Mutating an antibody Fv against a fungal DRBM domain

The binder covered a mainly helical surface of a DRBM domain-containing protein from Agaricomycetes, with a neighboring strand at its edge. Tyrosines and small hydrophobic side chains lay there among polar groups. All structures and binding outcomes here were computed, with no measured affinities behind them.

Target sequence: MSQPSGYKMELNNYLQIRFRSTASLSWVYERVGPDHALQWTAIAYINNIEYGRGTNSQKGAAAEIAAYQTLVALSTSTS

Starting Fv: VH: EVKLEESGAELVRPGASVTLSCAASGYTSTDLVVHWVKQPPVGGLEWIGTLFANLGFAAYNQNFKGRATLTADKSSSTAYMELRSLTSEDSAVYYCTRVELYRDSSGYYPSLAYWGQGTSVTVSS VL: DIQMTQSPSSLSASLGGKVTITCQSSQDIGSMVGWYQHKPGKGPRLLIHYTSRLLPDIPSRFSGSGSGRDYSFSISNLEPEDTATYYCLQSYNETPTFGAGTKLELK

Folding the sequences together gives this model.
């Protein structure tokens, strides 16, 4: 049983609260490597700009990494 | 310059609670992404949780679930960790560290460049 | 969870010598490894991030390399002030994880 996941859900929640929509967020998923050692790369875009990416053998875990990096970028990009 | 200053040493009894602070100064201190990390006397560093101060949420290590609470005070640019139901196994040095996002021609990457000096917590009967 | 397997756990070395510490991650971490020096009573000091990039004011006798899951950190021309515990840390995902540390002592 997987643990309750946080970052992809929190990213959606943040965008919904802040902008009343998740329309600015889009996802790209890529398979990487040979079929017997397949990896997933998940890439999160905000308004078509890459904010985060993650690679993992599990698609959901790759998305969590990308969502985490996106939340960090949204929280710290104030320069 | 970003600086993280942690609160002073604590000597407490088993079963008590402690609240540690981590005061940030420098850039946009209200936009803190702060990890809290435990260094026990023996063993490696252990992640406790992460506070996304501007986003209003925190994530926790399962080992600390229900016993740790991360908060922030925007007016003082200070992050807090409350650790409850203390036992002797909680005797450790506790660090705060800020996540920074670095960028170069290869892309973005998070880095933990800024660390507090650590707060020593001793739990003794 | 991404495990960081650091070795060795301790080293004893001579002044002017060279040491190498390794970390293996349980998955690809996109070169997002940092190497820290930690001395008693102080916070960890970041020496290298993104595998091989030295922080400002860090001497070039510190170096890092690696990719994928396998990362190395070296100190050449060892000096007395290099006595410390050294850690690798991955900052790739939401749960930063540390190697167990390498205690370095100089003779």
């Amino acid at each position: 049983m997987s643990q309750p996941s946080g970052y992809k859900m929190e990213l959606n929640n943040y965008l919904q609260i802040r902008f009343r929509s998740t329309a600015s967020l889009s996802w790209v998923y890529e398979r990487v490597g040979p079929d017997h050692a397949l990896q997933w790369t998940a890439i999160a875009y905000i308004n078509n700009i890459e904010y985060g990416r993650g690679t993992n053998s599990q698609k959901g875990a790759a998305a969590e990494i990308a969502a985490y990096q996106t939340l960090v970028a949204l929280s710290t990009s104030t320069s | 310059e970003v600086k993280l200053e942690e609160s002073g040493a604590e000597l407490v009894r088993p079963g008590a609670s402690v609240t540690l602070s981590c005061a940030a100064s420098g850039y946009t201190s209200t936009d803190l992404v702060v990890h809290w990390v435990k260094q026990p006397p023996v063993g490696g560093l252990e992640w406790i949780g992460t506070l996304f101060a501007n986003l209003g949420f925190a994530a926790y290590n399962q080992n600390f679930k229900g016993r740790a609470t991360l908060t922030a005070d925007k007016s003082s640019s200070t992050a807090y960790m409350e650790l409850r139901s203390l036992t002797s196994e909680d005797s450790a040095v506790y660090y705060c560290t800020r996540v920074e996002l670095y960028r170069d021609s290869s892309g973005y990457y998070p880095s933990l460049a800024y660390w507090g000096q650590g707060t020593s917590v001793t739990v003794s009967s | 969870d991404i495990q960081m397997t650091q070795s060795p756990s301790s080293l004893s070395a001579s002044l002017g010598g060279k040491v190498t510490i390794t970390c293996q991650s349980s998955q690809d971490i996109g070169s997002m490894v940092g190497w820290y020096q930690h001395k008693p009573g102080k916070g960890p000091r970041l020496l290298i991030h993104y595998t091989s990039r030295l922080l400002p004011d860090i001497p070039s006798r510190f170096s890092g390399s690696g990719s994928g899951r396998d990362y190395s950190f070296s100190i050449s021309n060892l000096e007395p002030e290099d006595t410390a515990t050294y850690y690798c840390l991955q900052s790739y995902n939401e749960t930063p994880t540390f190697g167990a540390g390498t205690k370095l002592e100089l003779k």

HC and LC mark the binder's heavy and light chains, each numbered sequentially, and unmarked residues belong to the target. Initially, HC CDR2 lay against Tyr7, Glu10, Tyr14, Tyr68, Leu71 and Val72, while HC CDR3 met Val72 and Ala73. HC CDR1 reached Ser75, and HC His35 hydrogen-bonded to Tyr68. LC CDR3 spanned Tyr7, Thr55, Ile65, Tyr68 and Gln69. Each round mutated the current lead, the best design up to that point.

Round 1 combined HC F57Y with LC Y92E. HC Phe57 had rested against Tyr7 and Glu10. LC Tyr92 had lain against Ile65 and hydrogen-bonded to the Thr55 backbone and, through its own backbone, to Gln69. According to the prediction, the variant bound worse than the starting design. No reliable pose emerged. Replacing a ring with a charge beside Ile65 may have been costly, although the mutations were not separated.

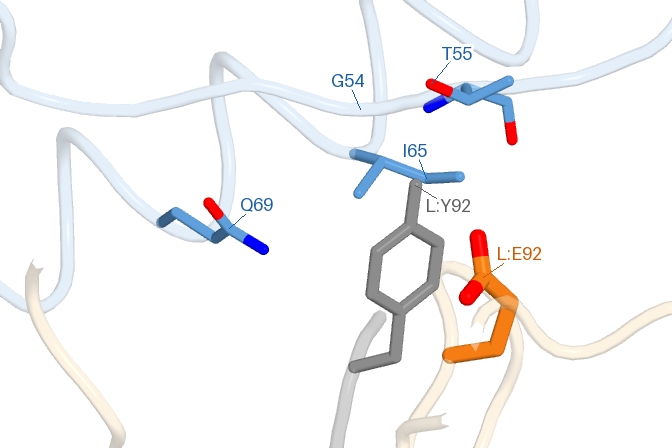
LC Y92E overlaid on the earlier pose near Gly54, Thr55, Ile65 and Gln69, with the old side chain gray, the new one orange and target residues blue. In every panel, a dashed line is a polar contact in that particular model; a bond that most other predictions lack is treated as absent in the text.

Round 2 introduced HC T50Y/L55Q. HC Thr50 had grazed Tyr7, and HC Leu55 had nestled against Tyr14 and Leu71. With both in place, predicted binding fell sharply. The binder's placement was uncertain, but a polar amide could have suited that hydrophobic patch poorly, or the larger tyrosine could have crowded the interface.

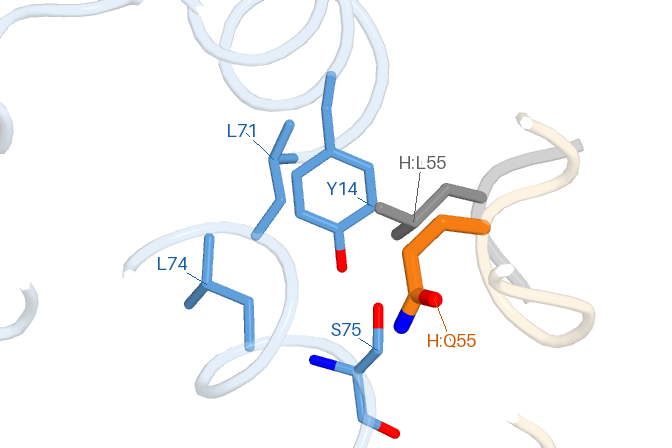
HC L55Q overlaid on the earlier pose near Tyr14, Leu71, Leu74 and Ser75.

Round 3 tested LC M32I/V33L. LC Met32 had brushed Gln69, while LC Val33 had made no lasting target contact. Predicted binding strength seemed higher than for the starting design, and this variant became the current lead. LC Ile32 still only brushed Gln69, and LC Leu33 stayed clear. Elsewhere, HC His35 settled against Tyr68 and HC Leu55 let go of Leu71. Any benefit was probably indirect, perhaps through loop shape.

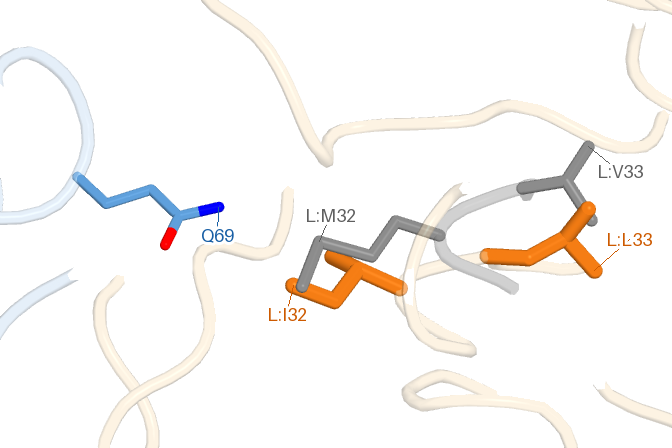
LC M32I/V33L with Gln69.

Round 4 made HC Y102F/L112M, at CDR3 positions without steady target contacts. For this variant, the modelled interface bound far better, and both mutations were carried forward. Neither new residue held the target, but the pose shifted. HC Val33 gained contact with Ser75, HC Val99 with Thr76 and HC Pro110 with Val72, while HC His35 and HC Phe52 left Tyr68. The pair may have reshaped CDR3 to fit the end of the helix.

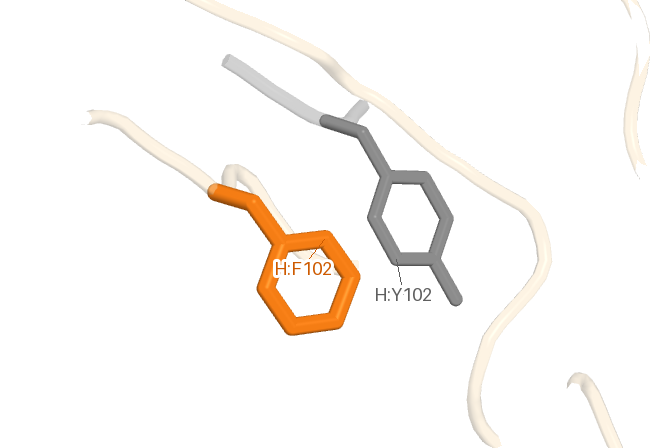
HC Y102F, with no target residue close enough to draw.

Round 5 paired HC T30D with LC T95P. Neither threonine had touched the target consistently. In the prediction, the pair seemed strongly unfavorable to binding. No dependable pose was found, so contacts offered no explanation. Proline restricts the backbone and might have disturbed the adjacent contact residues of LC CDR3.

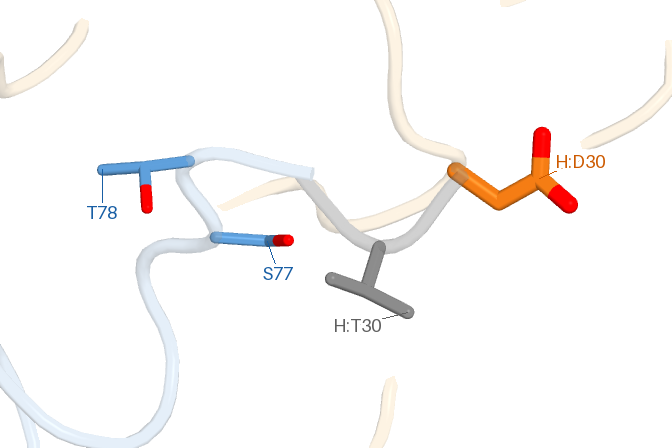
HC T30D near Ser77 and Thr78.

Round 6 brought HC V33F and LC N93D. HC Val33 had sat against Ser75 and Thr76, and LC Asn93 against Ile65. Carrying these mutations, the binder was expected to attach much less firmly. HC Phe33 kept both partners and added Val72, but LC Asp93 only skimmed Ile65 and Tyr68, and LC Tyr92 lost a contact with Gly54. The ring may have been too bulky, or the charge unwelcome beside hydrophobic residues.

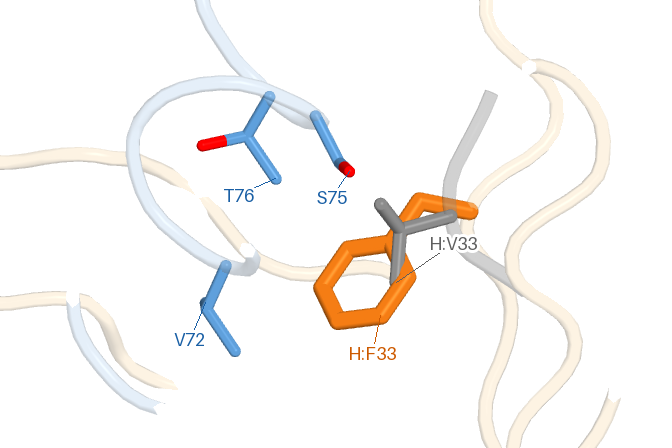
HC V33F with Val72, Ser75 and Thr76.

Round 7 changed one residue, HC L32Y, where leucine had lightly touched Ser75. According to the prediction, the variant bound better than the current lead, which it replaced. HC Tyr32 formed a backbone-to-backbone hydrogen bond with Ser75. Since that bond did not use the ring, the tyrosine presumably helped by positioning the loop.

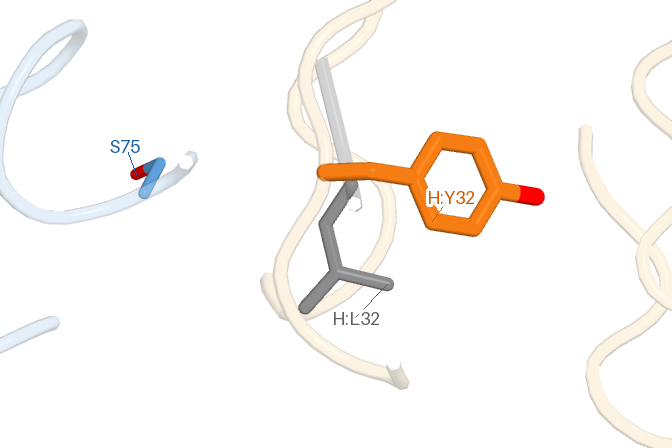
HC L32Y with Ser75.

Round 8 examined HC S29L, at a serine that had grazed Ser77. With leucine in place, computed binding fell steeply. The binder adopted a different pose, in which HC Leu29 had no steady target contact. A hydrophobic side chain may have suited this spot beside the polar target tail poorly.

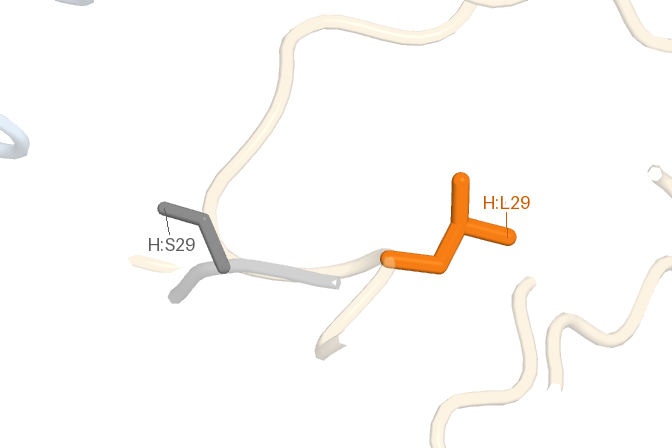
HC S29L, with the old binder overlaid on the new pose and no target residue close enough to draw.

Round 9 tried HC S29D at the same serine beside Ser77. Predicted binding strength seemed about level with the current lead, which was retained. Aspartate kept the faint Ser77 contact. Together, the two substitutions suggested that this position preferred a small polar residue.

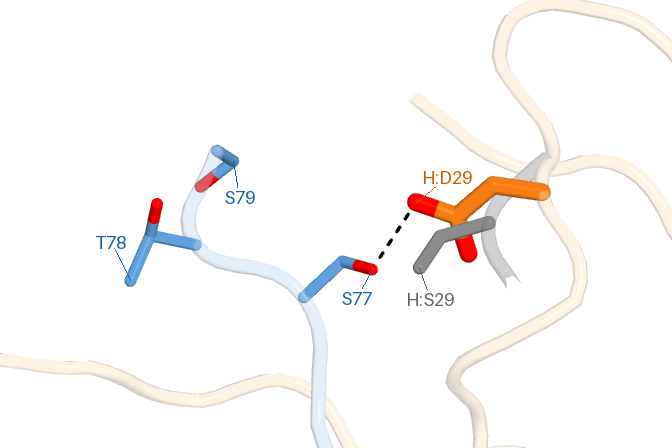
HC S29D near Ser77, Thr78 and Ser79.

Round 10 combined HC D31N with LC I32S. HC Asp31 had formed a hydrogen bond with Tyr14 and a salt bridge with Arg18, and had lain against Ser75. LC Ile32 had brushed Gln69. For this variant, the modelled interface bound far worse. HC Asn31 merely skimmed Ser75 and Thr76, and LC Ser32 had no steady contact. Removing the carboxylate plausibly cost both polar interactions, though the serine could also have contributed.

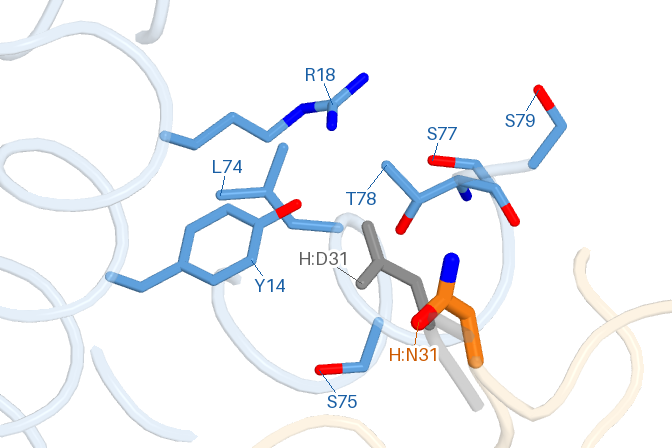
HC D31N near Tyr14, Arg18, Leu74 and Ser75.

Round 11 tested HC L101N and LC I32N. HC Leu101 had covered Ala73 and Thr76, while LC Ile32 had just reached Gln69. The pair seemed inconsequential for predicted binding and was not kept. Both asparagines preserved those contacts, and HC Asn101 added a hydrogen bond to the Ala73 backbone. HC Asp31 leaned onto Tyr14, and HC Leu55 reached Glu10 and Asn13. However, the Arg18 salt bridge, the HC Tyr32 backbone bond and the LC Asn93 contact with Ile65 disappeared. Gains and losses may have cancelled.

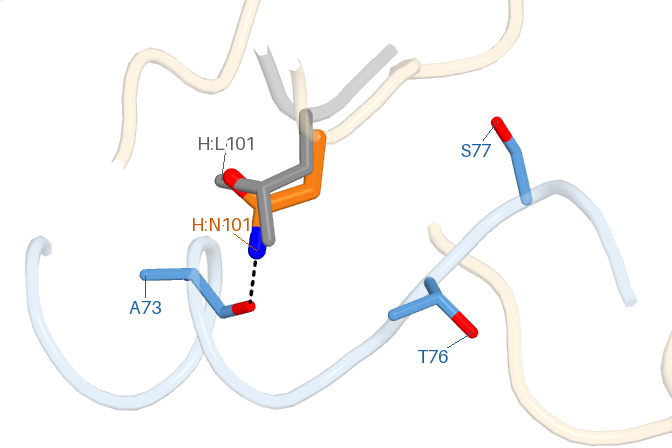
HC L101N with Ala73, Thr76 and Ser77.

Round 12 introduced HC F52I and LC P96V. HC Phe52 had bridged Tyr7, Leu71 and Val72, and LC Pro96 had grazed Tyr68. Carrying both, the binder was predicted to attach far less firmly. The pose shifted, leaving HC Ile52 in marginal contact with Tyr68, Val72 and Ser75, and LC Val96 with no steady partner. HC Asn54 gained a hydrogen bond to Ser75, but contacts with Glu10, Val72 and Ile65 were lost elsewhere. Isoleucine probably could not fill the ring's space, and losing proline may have loosened LC CDR3.

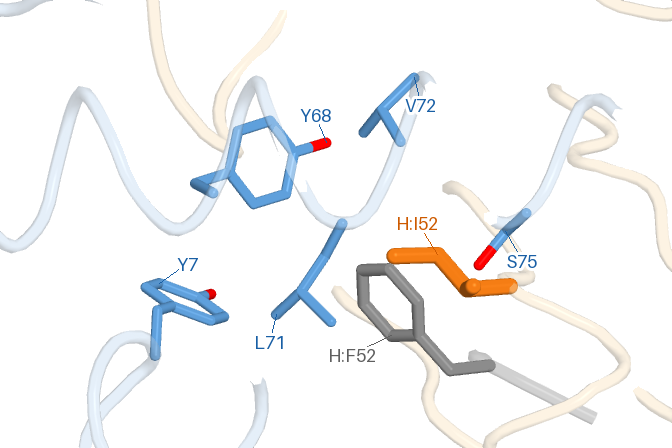
HC F52I with Tyr7, Tyr68, Leu71, Val72 and Ser75.

Round 13 made HC L55A/P110M. HC Leu55 had contacted Tyr14 and Leu71, and HC Pro110 had rested on Val72 and Ala73. According to the prediction, the variant bound far worse than the current lead. In a shifted pose, HC Ala55 lost its hold on the target and HC Met110 kept only Val72. Alanine was likely too short, while methionine lacked proline's rigidity.

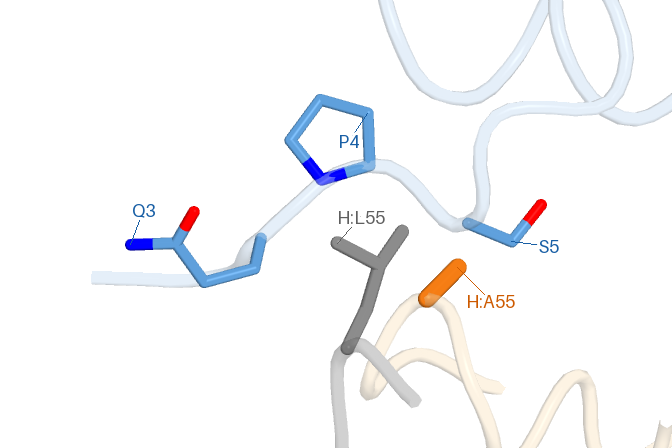
HC L55A near Gln3, Pro4 and Ser5, with the old binder overlaid on the new pose.

Round 14 paired HC L55I with LC E94D. The leucine had met Tyr14 and Leu71, and the glutamate had lain along Tyr7 and Tyr68. With these in place, predicted binding stayed about level, and the current lead stood. Both replacements kept their partners, and HC Ile55 also reached Ile17. HC Asp31 moved against Tyr14, while LC Asn93 left Ile65. Preserving each side chain's character apparently sufficed.

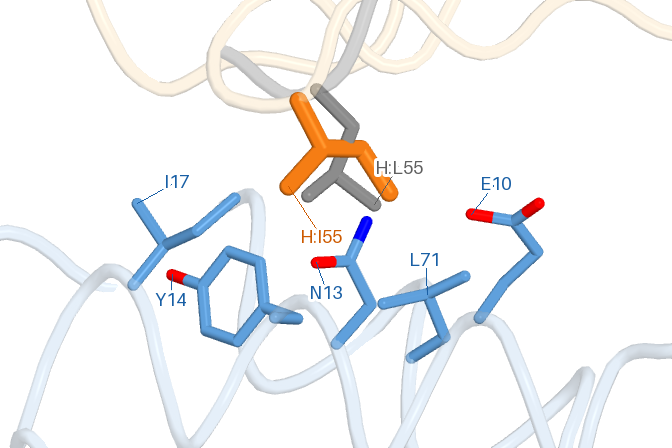
HC L55I with Glu10, Asn13, Tyr14, Ile17 and Leu71.

Round 15 examined HC D31E/V99H. HC Asp31 had engaged Tyr14, Arg18 and Ser75, and HC Val99 had touched Val72 and Thr76. Computed binding strength seemed much the same as for the current lead, so neither was adopted. HC Glu31 retained the hydrogen bond and salt bridge and also reached Thr78. HC His99 kept valine's partners, though the HC Tyr32 backbone bond was lost. The contrast with asparagine suggested that charge mattered more than length at HC position 31.

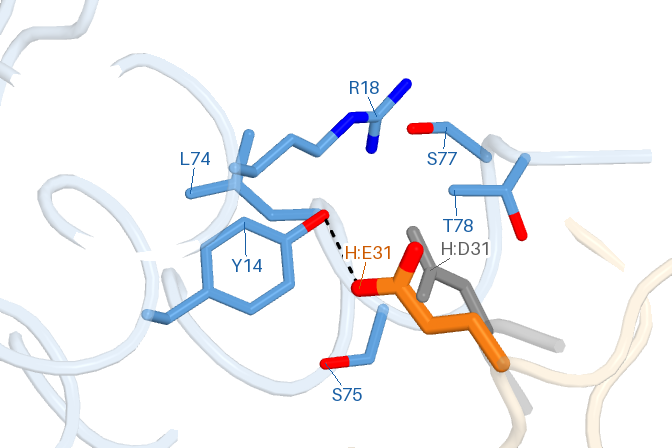
HC D31E near Tyr14, Arg18, Ser75 and Thr78.

Round 16 combined HC L55F with LC Y92T. HC Leu55 had spanned Tyr14 and Leu71, and LC Tyr92 had linked Thr55, Ile65 and Gln69. For this variant, the predicted interface bound far worse. HC Phe55 kept only Tyr14, and LC Thr92 only the backbone bond to Gln69. New hydrogen bonds joined LC Ser91 to Gln69 and LC Glu94 to Tyr7, but HC Phe52 left Tyr7 and LC Asn93 left Ile65. Threonine presumably lacked tyrosine's reach, and phenylalanine may have fitted the leucine site badly.

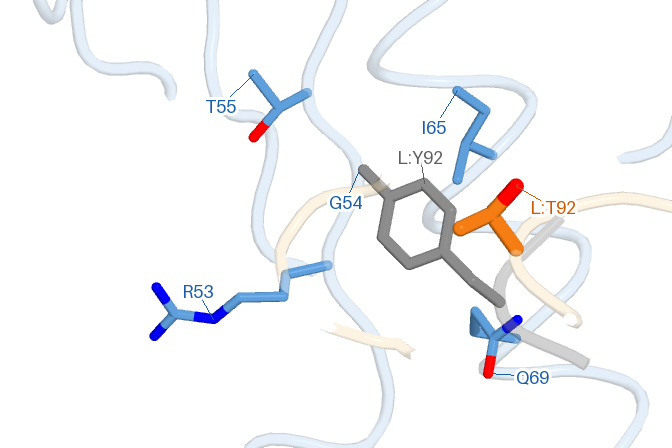
LC Y92T with Arg53, Gly54, Thr55, Ile65 and Gln69.

Round 17 tested HC N54L/F57K. HC Asn54 had brushed Tyr14, and HC Phe57 had lain against Tyr7 and Glu10. The pair seemed inconsequential for predicted binding and was set aside. HC Leu54 settled against Tyr14 and Ile17, while HC Lys57 kept only Glu10. HC Asp31 and HC Leu55 gained contacts with Tyr14 and Asn13 respectively, and LC Asn93 left Ile65. The added hydrophobic contact may have offset the missing ring.

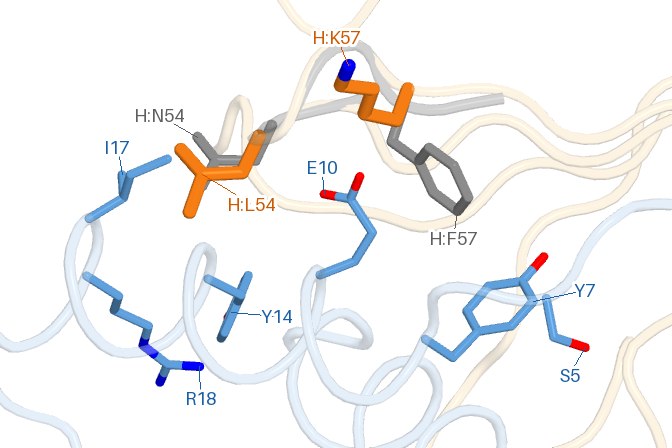
HC N54L/F57K with Tyr7, Glu10, Tyr14, Ile17 and Arg18.

The best design overall came from round 7 and carried HC L32Y/Y102F/L112M and LC M32I/V33L. It was predicted to bind far better than the start, with a confidently modelled interface that included a hydrogen bond from HC Tyr108 to Tyr51.

Final Fv: VH: EVKLEESGAELVRPGASVTLSCAASGYTSTDYVVHWVKQPPVGGLEWIGTLFANLGFAAYNQNFKGRATLTADKSSSTAYMELRSLTSEDSAVYYCTRVELFRDSSGYYPSMAYWGQGTSVTVSS VL: DIQMTQSPSSLSASLGGKVTITCQSSQDIGSILGWYQHKPGKGPRLLIHYTSRLLPDIPSRFSGSGSGRDYSFSISNLEPEDTATYYCLQSYNETPTFGAGTKLELK

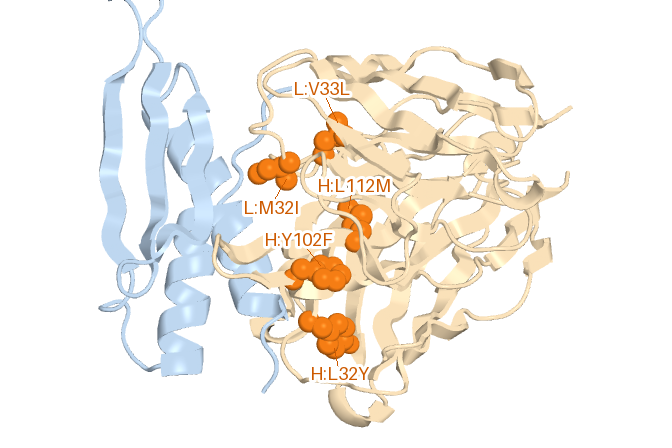
The final complex, with the target pale blue, the binder pale orange and side chains that differ from the start as orange spheres.

On this target, the predictions favored hydrophobic cover across the helices, flanked by polar anchors. That meant phenylalanine at HC 52 for Tyr7, Leu71 and Val72, leucine or isoleucine at HC 55 for Tyr14 and Leu71, and compact HC Val33 and HC Pro110 along the stretch from Val72 to Thr76. An acidic residue at HC 31 suited Tyr14 and Arg18, tyrosine at LC 92 linked Thr55 to Ile65, and an acidic residue at LC 94 lay along Tyr7 and Tyr68. These preferences remained inferences, because most mutations came in pairs. HC 54, 57, 99 and 101 tolerated changes in some combinations.

The predictions also favored tyrosine at HC 32 and the retained pairs in HC CDR3 and LC CDR1, all of which seemed to act through loop positioning. They argued against leucine at HC 29 and, less directly, against adding bulk at HC 33, neutralizing HC 31, removing the rings at HC 52 and LC 92, or making HC 55 tiny, polar or aromatic.